Interviewer: The target is the Mor transcription activator domain-containing protein from Acetobacter orleanensis.

Target sequence: MRMQRQNATDKLNPSALIFLREKFGDEVAVRFIERFSGQEFCIHTSSSRTHSRKGEEIIDAFGPDMLDTIFKEYKRVPFIVPVARKFRYEFYAKQGLGSAAIAPLIGVSVRQSYCIGRQYKKRRAAKFQQWKREAER

Starting minibinder sequence: MRKLLIFLSDRAANAVNSPEIASAFRELKSKVESNPLSSSDMEELISGLEKTAKKLRRTPGMPNREEVSDMIADMMEALREALRRQ

Modelled complex:
């Protein structure tokens, strides 16, 4: 009798966002997400043997080492590229960009960008005050 | 401002796995501890924090990346507030 592996698959497949950030850093992770956002890859072979159009696109844009790293981690399991709007907002905001400039970069309306930004700024302000209190003790 | 800069730089230095990045935070901490900060010093510290943030964003396998990135942003904001009051 074959058991369904929904929960086991979730535990064996780390979040694609966490994986990209840990393996490649935030700059490469953002570039990858912006190139492939919302796409699904099934990487069944290493870069030296890949014949898929998606595998070739990854190699061409990011090199064979990226494909091999995804293959090693996600062999036989779909790799779904996140849209990661909140992560990308914060990535650009920490570089000094305002919500209006960020909106087209993450593919949202200016109104949606300000909404995301309001939540981000609220969290940052609370954390800043927390650290100020901790520093004073 | 000085207590916050010392507090965050110390925490950030202990949170990263890069000796280069940790050293950058310890140098900032030492400078803040040792001297009153001029406007020129504060501008230099902001520039150094921006460079450190760039290195942090590019480093694969960095532990605590989001928290340290937030600490850098808050240190820069504290410095910018101090500059505006001068």
């Amino acid at each position: 009798m074959r058991m369904q592996r929904q929960n086991a698959t979730d535990k064996l497949n780390p979040s694609a966002l966490i994986f990209l950030r840990e393996k490649f850093g935030d700059e490469v992770a953002v570039r990858f997400i912006e190139r492939f956002s919302g796409q699904e890859f099934c990487i069944h072979t290493s870069s030296s043997r890949t014949h898929s159009r998606k595998g070739e696109e990854i190699i061409d844009a990011f090199g064979p080492d990226m494909l091999d790293t995804i293959f090693k981690e996600y062999k036989r399991v779909p790799f779904i590229v996140p849209v990661a709007r909140k992560f990308r907002y914060e990535f650009y905001a920490k570089q000094g960009l305002g919500s209006a400039a960020i909106a087209p970069l993450i593919g949202v309306s200016v109104r949606q960008s300000y909404c995301i930004g309001r939540q981000y700024k609220k969290r940052r302000a609370a954390k800043f005050q927390q650290w100020k209190r901790e520093a004073e003790r | 401002m000085r207590k916050l800069l010392i507090f965050l730089s110390d925490r950030a230095a202990n949170a990263v796995n890069s000796p280069e990045i940790a050293s950058a935070f310890r140098e900032l901490k030492s400078k803040v501890e040792s001297n009153p900060l001029s406007s020129s010093d504060m501008e230099e510290l902001i520039s150094g924090l921006e460079k450190t943030a760039k290195k942090l964003r590019r480093t694969p396998g960095m532990p605590n990346r989001e928290e340290v990135s937030d600490m850098i942003a808050d240190m820069m904001e504290a410095l910018r507030e101090a500059l505006r009051r001068q």

Every structure and binding outcome here comes from computation, not measurement.

What happens with F to H at position 7 of the binder?

Designer: Predicted affinity is essentially unchanged, so the parent sequence stays. In helix 1, F7 rests against the target's W131, E134 and A135. Histidine loses W131 but keeps the other two and hydrogen-bonds to E134, which also gains a salt bridge from binder R11. The polar gains may offset the lost packing.

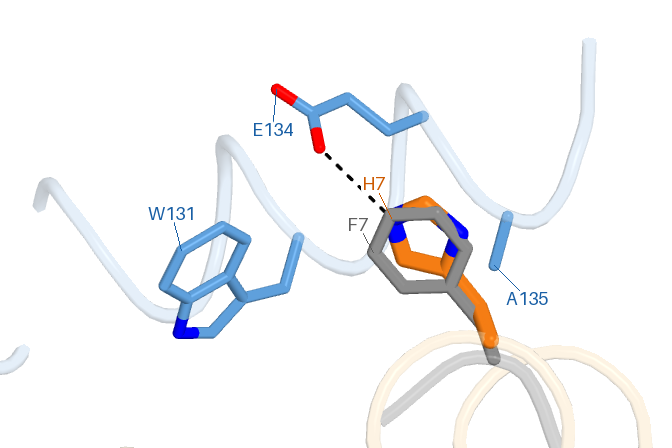
F to H at position 7 beside W131, E134 and A135, with the old side chain gray, the new one orange and target residues blue. Throughout, dashed lines are the polar contacts of just the one model drawn; only those that persist from model to model count as bonds in the text.

Interviewer: And F to N at the same position?

Designer: This mutant underperforms badly in silico and is dropped. No reliable binding arrangement emerges, so there are no new contacts to inspect. Asparagine is small and polar, and probably cannot replace a ring against the target's helix.

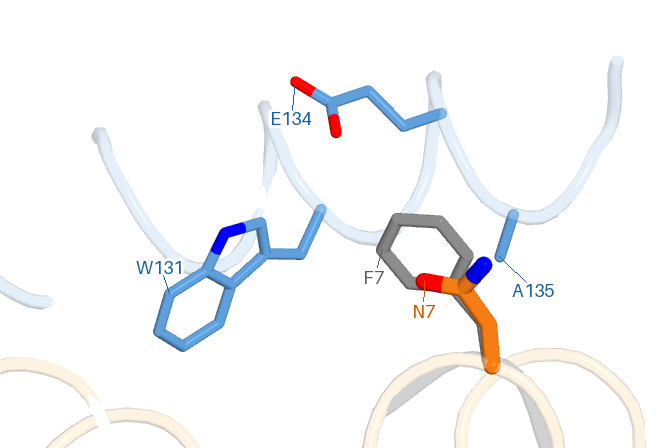
F to N at position 7, laid onto the parent's pose near target W131, E134 and A135.

Interviewer: What about D to Q at position 70?

Designer: It is expected to reduce affinity sharply, and the binder's placement becomes uncertain. D70, in helix 4, forms salt bridges with target K94 and R124, and also meets R124 through packing and a backbone hydrogen bond. Neutral glutamine cannot form those bridges, which may be part of the loss. The aspartate stays.

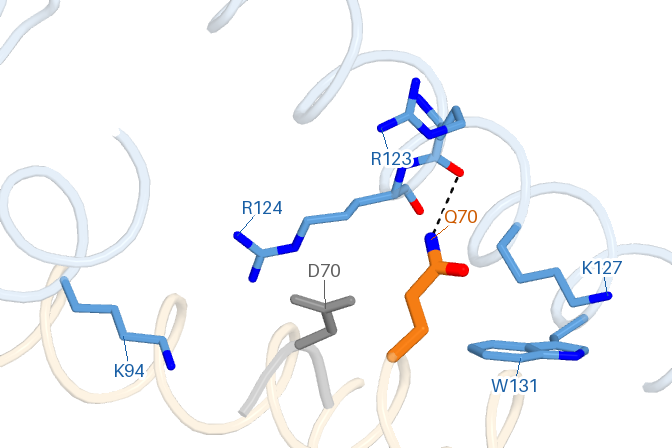
D to Q at position 70, among target K94, R123, R124, K127 and W131.

Interviewer: How does A to V at position 73 fare?

Designer: Predicted affinity increases greatly, and this becomes the parent sequence. The alanine in helix 4 has no consistent contact with the target, whereas valine reaches K94. Lysine has a long hydrocarbon stem beneath its charge, and the two extra methyl groups plausibly fill a gap against it.

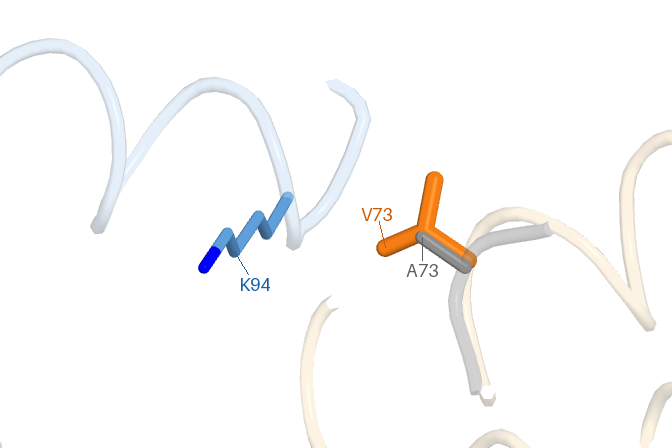
A to V at position 73, next to target K94.

Interviewer: What if F to H at position 7 comes with D to S at position 70?

Designer: The pair falls far below the parent sequence in silico and is discarded. The binder sits in a different pose, with H7 against target W131 and E134 but no longer A135. S70 has none of the aspartate's salt bridges and only grazes target N13 and I18. I suspect the serine, since histidine was tolerated earlier, though that was before V73.

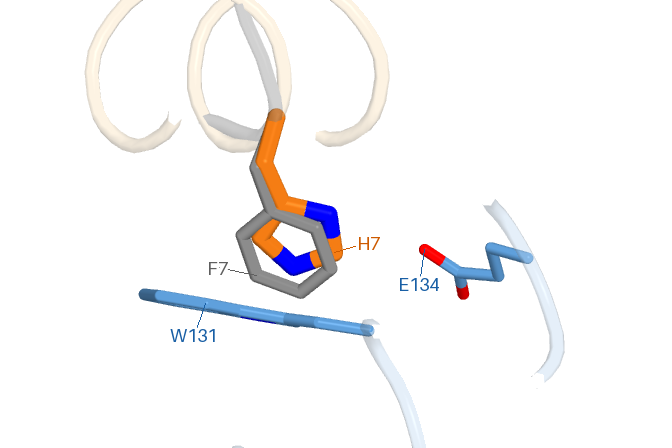
F to H at position 7 near target W131 and E134, with the old binder laid onto the new pose.

Interviewer: Then what does F to H at position 7 do alone, with V73 present?

Designer: Predicted affinity holds level, and F7 is retained. Again histidine trades packing on target W131 for a hydrogen bond to E134, and binder R11 pairs with E134. That points to the serine as the main liability in the previous mutant.

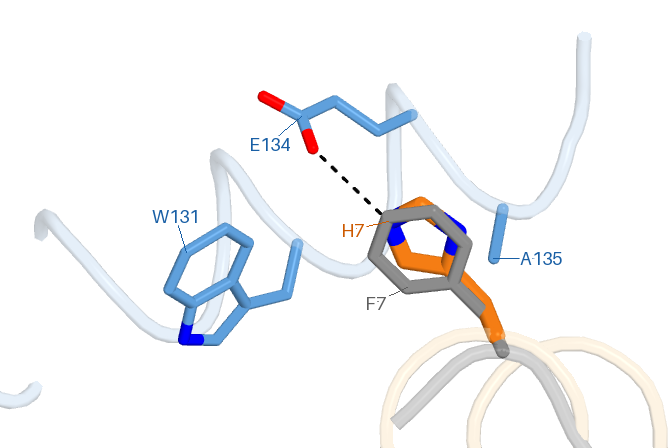
F to H at position 7, beside target W131, E134 and A135.

Interviewer: What comes of E to I at position 66?

Designer: A large decrease in predicted affinity rules it out. E66, in helix 4, bridges target R21 and K94, despite lying near the negative E90. Isoleucine merely leans on R21. Binder R57 picks up packing on target D26 but loses its backbone hydrogen bond to E27, and binder P60 leaves target F24. The charge seems to help seat this whole region.

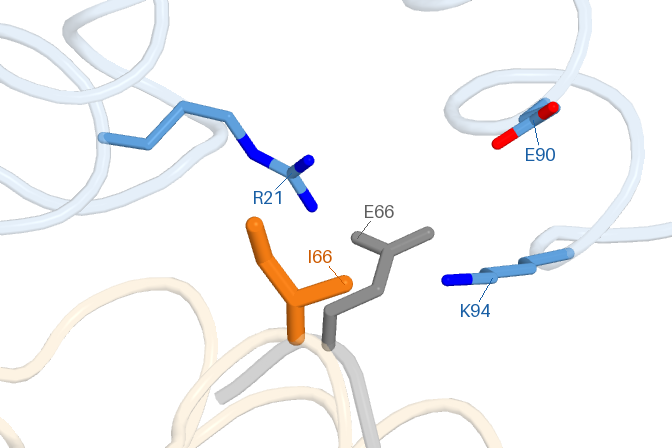
E to I at position 66, with target R21, E90 and K94.

Interviewer: And K to D at position 54?

Designer: The mutant underperforms in silico, so lysine stays. K54, in helix 3, only brushes target E27. Aspartate puts a negative charge near that glutamate, so repulsion may contribute, as may the loss of the lysine itself.

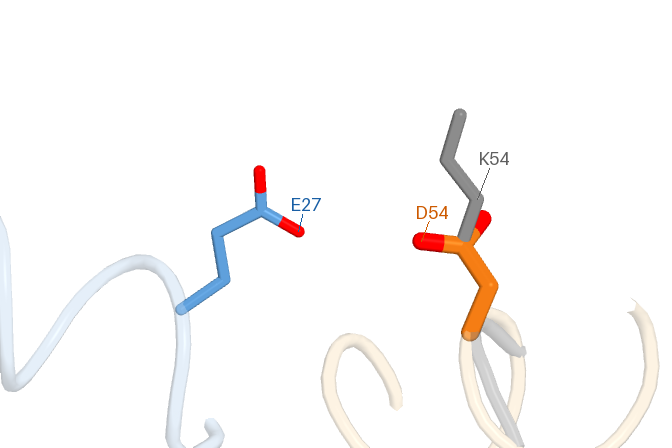
K to D at position 54, near target E27.

Interviewer: How about R to Y at position 57 with D to Y at position 74?

Designer: Together they are expected to reduce affinity, and neither is kept. Y57, in helix 3, preserves the backbone hydrogen bonds to target D26 and E27 and the packing on F91 and Q95, and adds K94. Y74, in helix 4, still lies against target F128 and W131 but loses the salt bridge to R124 and the hydrogen bond to W131. Binder R11 and D70 gain contacts, while K3 loses target E136 and L4 loses F128 and W131. The bulky rings may displace helix 1, but I cannot separate their effects.

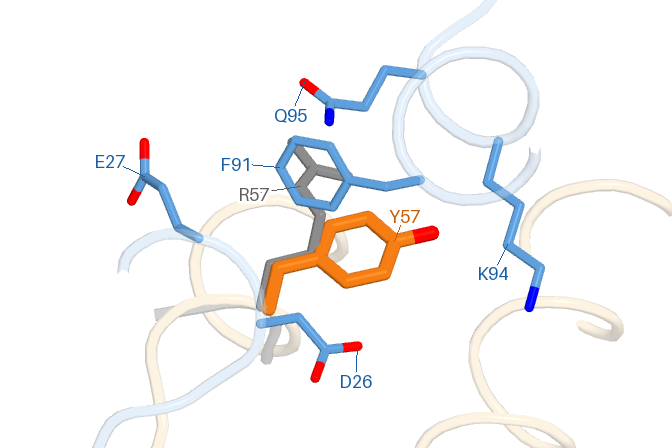
R to Y at position 57, with target D26, E27, F91, K94 and Q95.

Interviewer: What does K to I at position 54 give?

Designer: Predicted affinity decreases steeply, and the parent sequence stands. Isoleucine has no lasting target contact, but lysine had very little, so the contacts do not explain a drop this large. Both replacements remove a positive charge near target E27 and suit a helix less well than lysine, and either effect could matter.

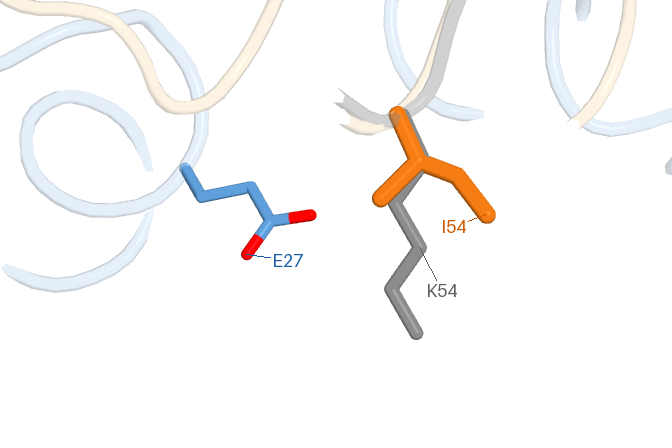
K to I at position 54, near target E27.

Interviewer: And F to R at position 7?

Designer: It underperforms by a wide margin in silico and is set aside. Arginine could in principle pair with target E134, yet the binder finds no dependable pose. A flexible, charged chain is apparently a poor substitute for the ring that lies on target W131, E134 and A135.

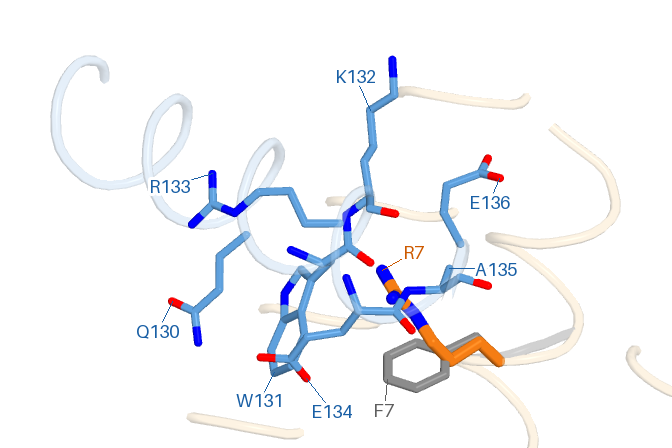
F to R at position 7, laid onto the parent's pose beside target residues Q130 to E136.

Interviewer: What about F to Y at position 7 with G to A at position 61?

Designer: There is no real change in predicted affinity, and neither is adopted. Tyrosine behaves like histidine, giving up target W131, keeping E134 and A135, and hydrogen-bonding to E134, while binder R11 again bridges to E134. In the loop, A61 preserves glycine's hydrogen bond to target E22, which joins two backbones and needs no particular side chain.

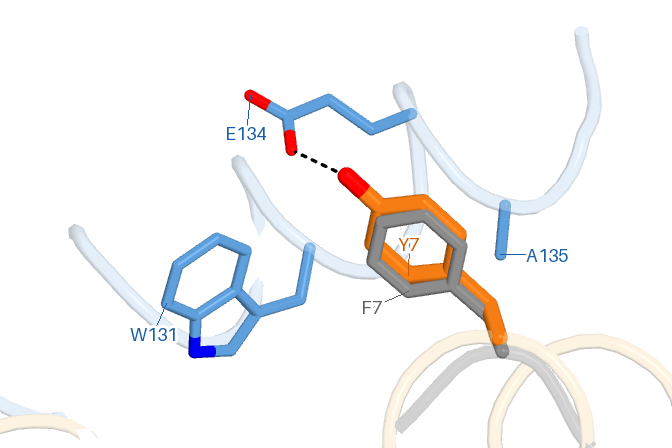
F to Y at position 7, beside target W131, E134 and A135.

Interviewer: How does D to E at position 70 turn out?

Designer: The mutation is expected to reduce affinity severely, so it is rejected. With no trustworthy pose, I can only infer why. Glutamate keeps the charge but is one carbon longer, which in this parent sequence may spoil the fit between target K94 and R124. Charge alone is not enough.

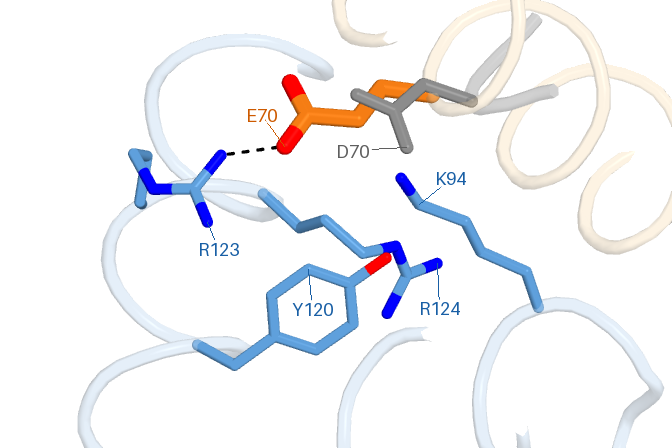
D to E at position 70, among target K94, Y120, R123 and R124.

Interviewer: And E to D at position 66?

Designer: This mutant outperforms the parent sequence in silico and replaces it. Aspartate keeps the salt bridges to target R21 and K94, and its nearby negative neighbor on the target is now D26 instead of E90. A shorter side chain may give up less freedom in making the same bridges, though the contacts alone do not settle it.

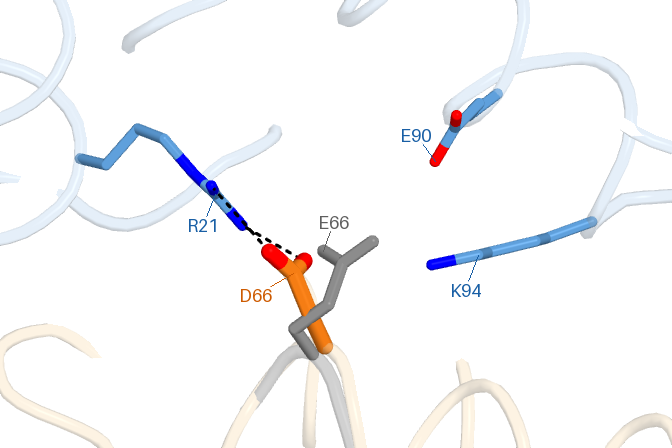
E to D at position 66, with target R21, E90 and K94.

Interviewer: What follows from L to F at position 8?

Designer: Predicted affinity stays about the same, and leucine remains. L8, in helix 1, touches target W131, and phenylalanine adds F128. Binder V73 and E77 gain contacts with target R124, but D70 loses its salt bridge and backbone hydrogen bond there, and binder L4 loses W131. The gains and losses appear to cancel.

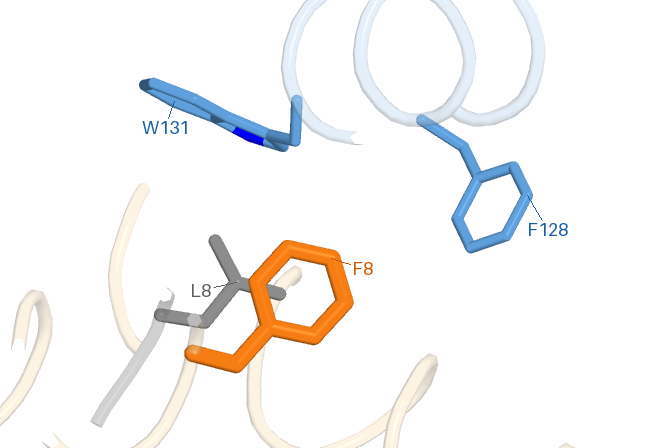
L to F at position 8, against target F128 and W131.

Interviewer: And R to K at position 58?

Designer: The two perform alike in silico, so arginine stays. R58, in helix 3, both rests on target E27 and forms a salt bridge with it. Lysine keeps only the packing, suggesting that this bridge contributes little.

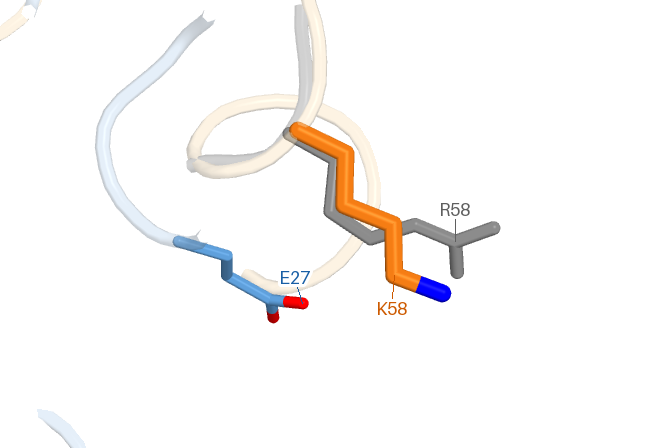
R to K at position 58, next to target E27.

Interviewer: What about R to P at position 65 with A to L at position 78?

Designer: The combination is expected to enhance affinity, and both enter the parent sequence. R65 hydrogen-bonds to the backbone of target R21 and bridges to D26, but also sits near R21's positive charge. Proline makes only glancing contact with either, and may suit this spot near the start of helix 4. Further along that helix, L78 packs against target F128, where alanine had no stable contact. Binder E67 gains a salt bridge to target K127, and D66 swaps its bridge to K94 for a backbone hydrogen bond and is near E90 as well. Neither mutation appears alone, so I cannot assign the credit.

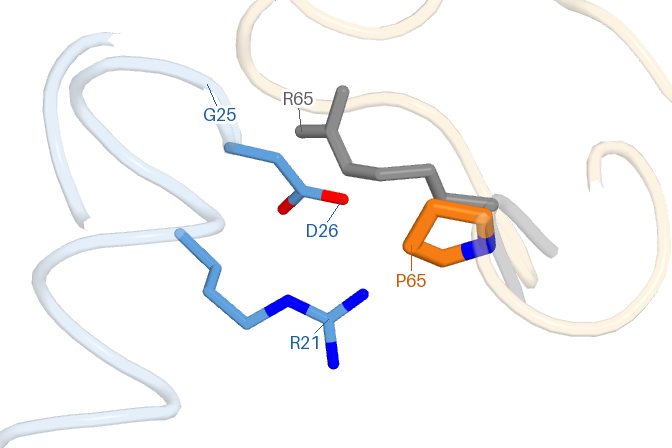
R to P at position 65, with target R21, G25 and D26.

Interviewer: How do F to Q at position 7 and D to Q at position 70 do together?

Designer: Predicted affinity decreases drastically, and both are dropped. No convincing pose remains. The mutant lacks the ring on target W131, E134 and A135, as well as the charge that now bridges target K94, R123 and R124. Glutamine at 70 was very damaging by itself in the starting design, so this says little about position 7.

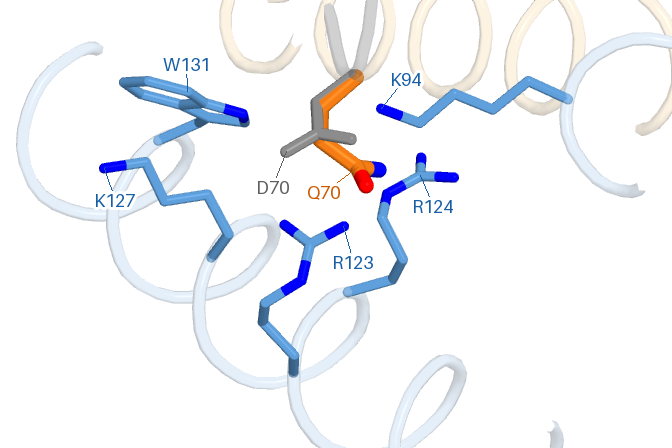
D to Q at position 70, laid onto the parent's pose among target K94, R123, R124, K127 and W131.

Interviewer: And D to E at position 70 with D to Q at position 74?

Designer: Predicted affinity is about equal, and the parent sequence is kept. E70 still bridges target R124 and now touches W131, but loses K94 and R123. Q74 gives up its bridge to R124, keeps F128 and adds W131. Binder E77 gains a bridge to R124, while L4, R11 and V73 each lose some packing. Glutamate at 70 is thus tolerated here, unlike before, perhaps because of Q74 or the mutations adopted in between.

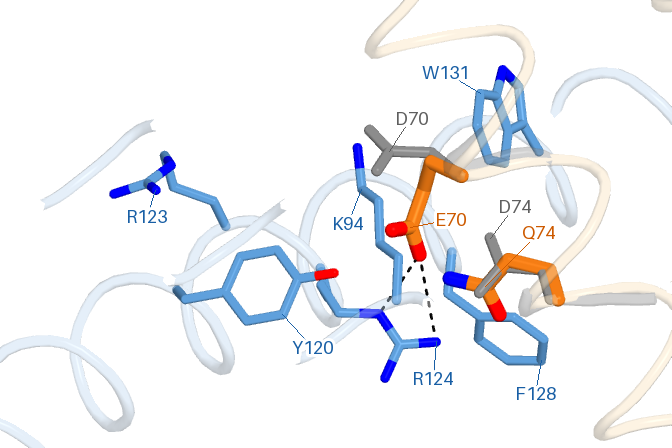
D to E at position 70 and D to Q at position 74, with target K94, Y120, R123, R124, F128 and W131.

Interviewer: Which design is best overall?

Designer: The one carrying R to P at position 65, E to D at position 66, A to V at position 73 and A to L at position 78. It far outperforms the starting design in silico, and its interface is predicted with confidence.

Final sequence: MRKLLIFLSDRAANAVNSPEIASAFRELKSKVESNPLSSSDMEELISGLEKTAKKLRRTPGMPNPDEVSDMIVDMMELLREALRRQ

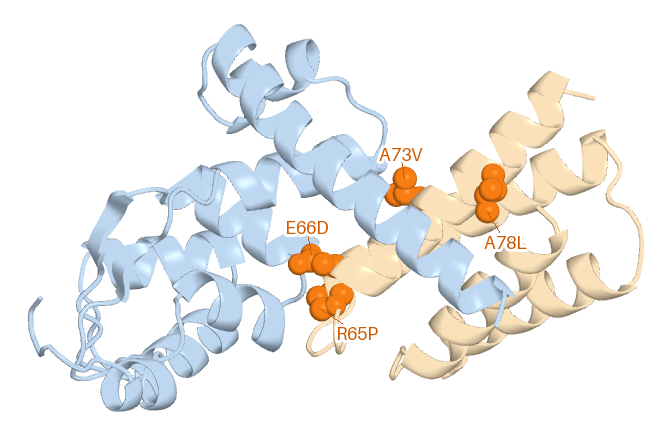
The whole final complex, with the target pale blue, the binder pale orange and side chains that differ from the start as orange spheres.

Interviewer: So what does this target want from a binder?

Designer: The predictions favor acidic side chains facing its basic residues, with hydrophobic packing alongside. Binder position 70 does best with aspartate, bridging target K94, R123 and R124. Position 66 favors an acid facing target R21, preferably aspartate, and valine at 73 gives the clearest single gain by packing on K94.

The target's F128 and W131 form a platform covered by binder L4, F7, L8, M71 and L78, the last favored jointly with P65. Position 7 appears to need a ring, with F, H and Y all serving. Binder R57 and G61 hold target D26, E27 and E22 through backbone hydrogen bonds, and lysine is preferred at 54 despite its slight contact.

The predictions argue against N or R at 7, D or I at 54, isoleucine at 66, and paired tyrosines at 57 and 74. They also disfavor neutral residues at 70, where even glutamate is tolerated only in one setting.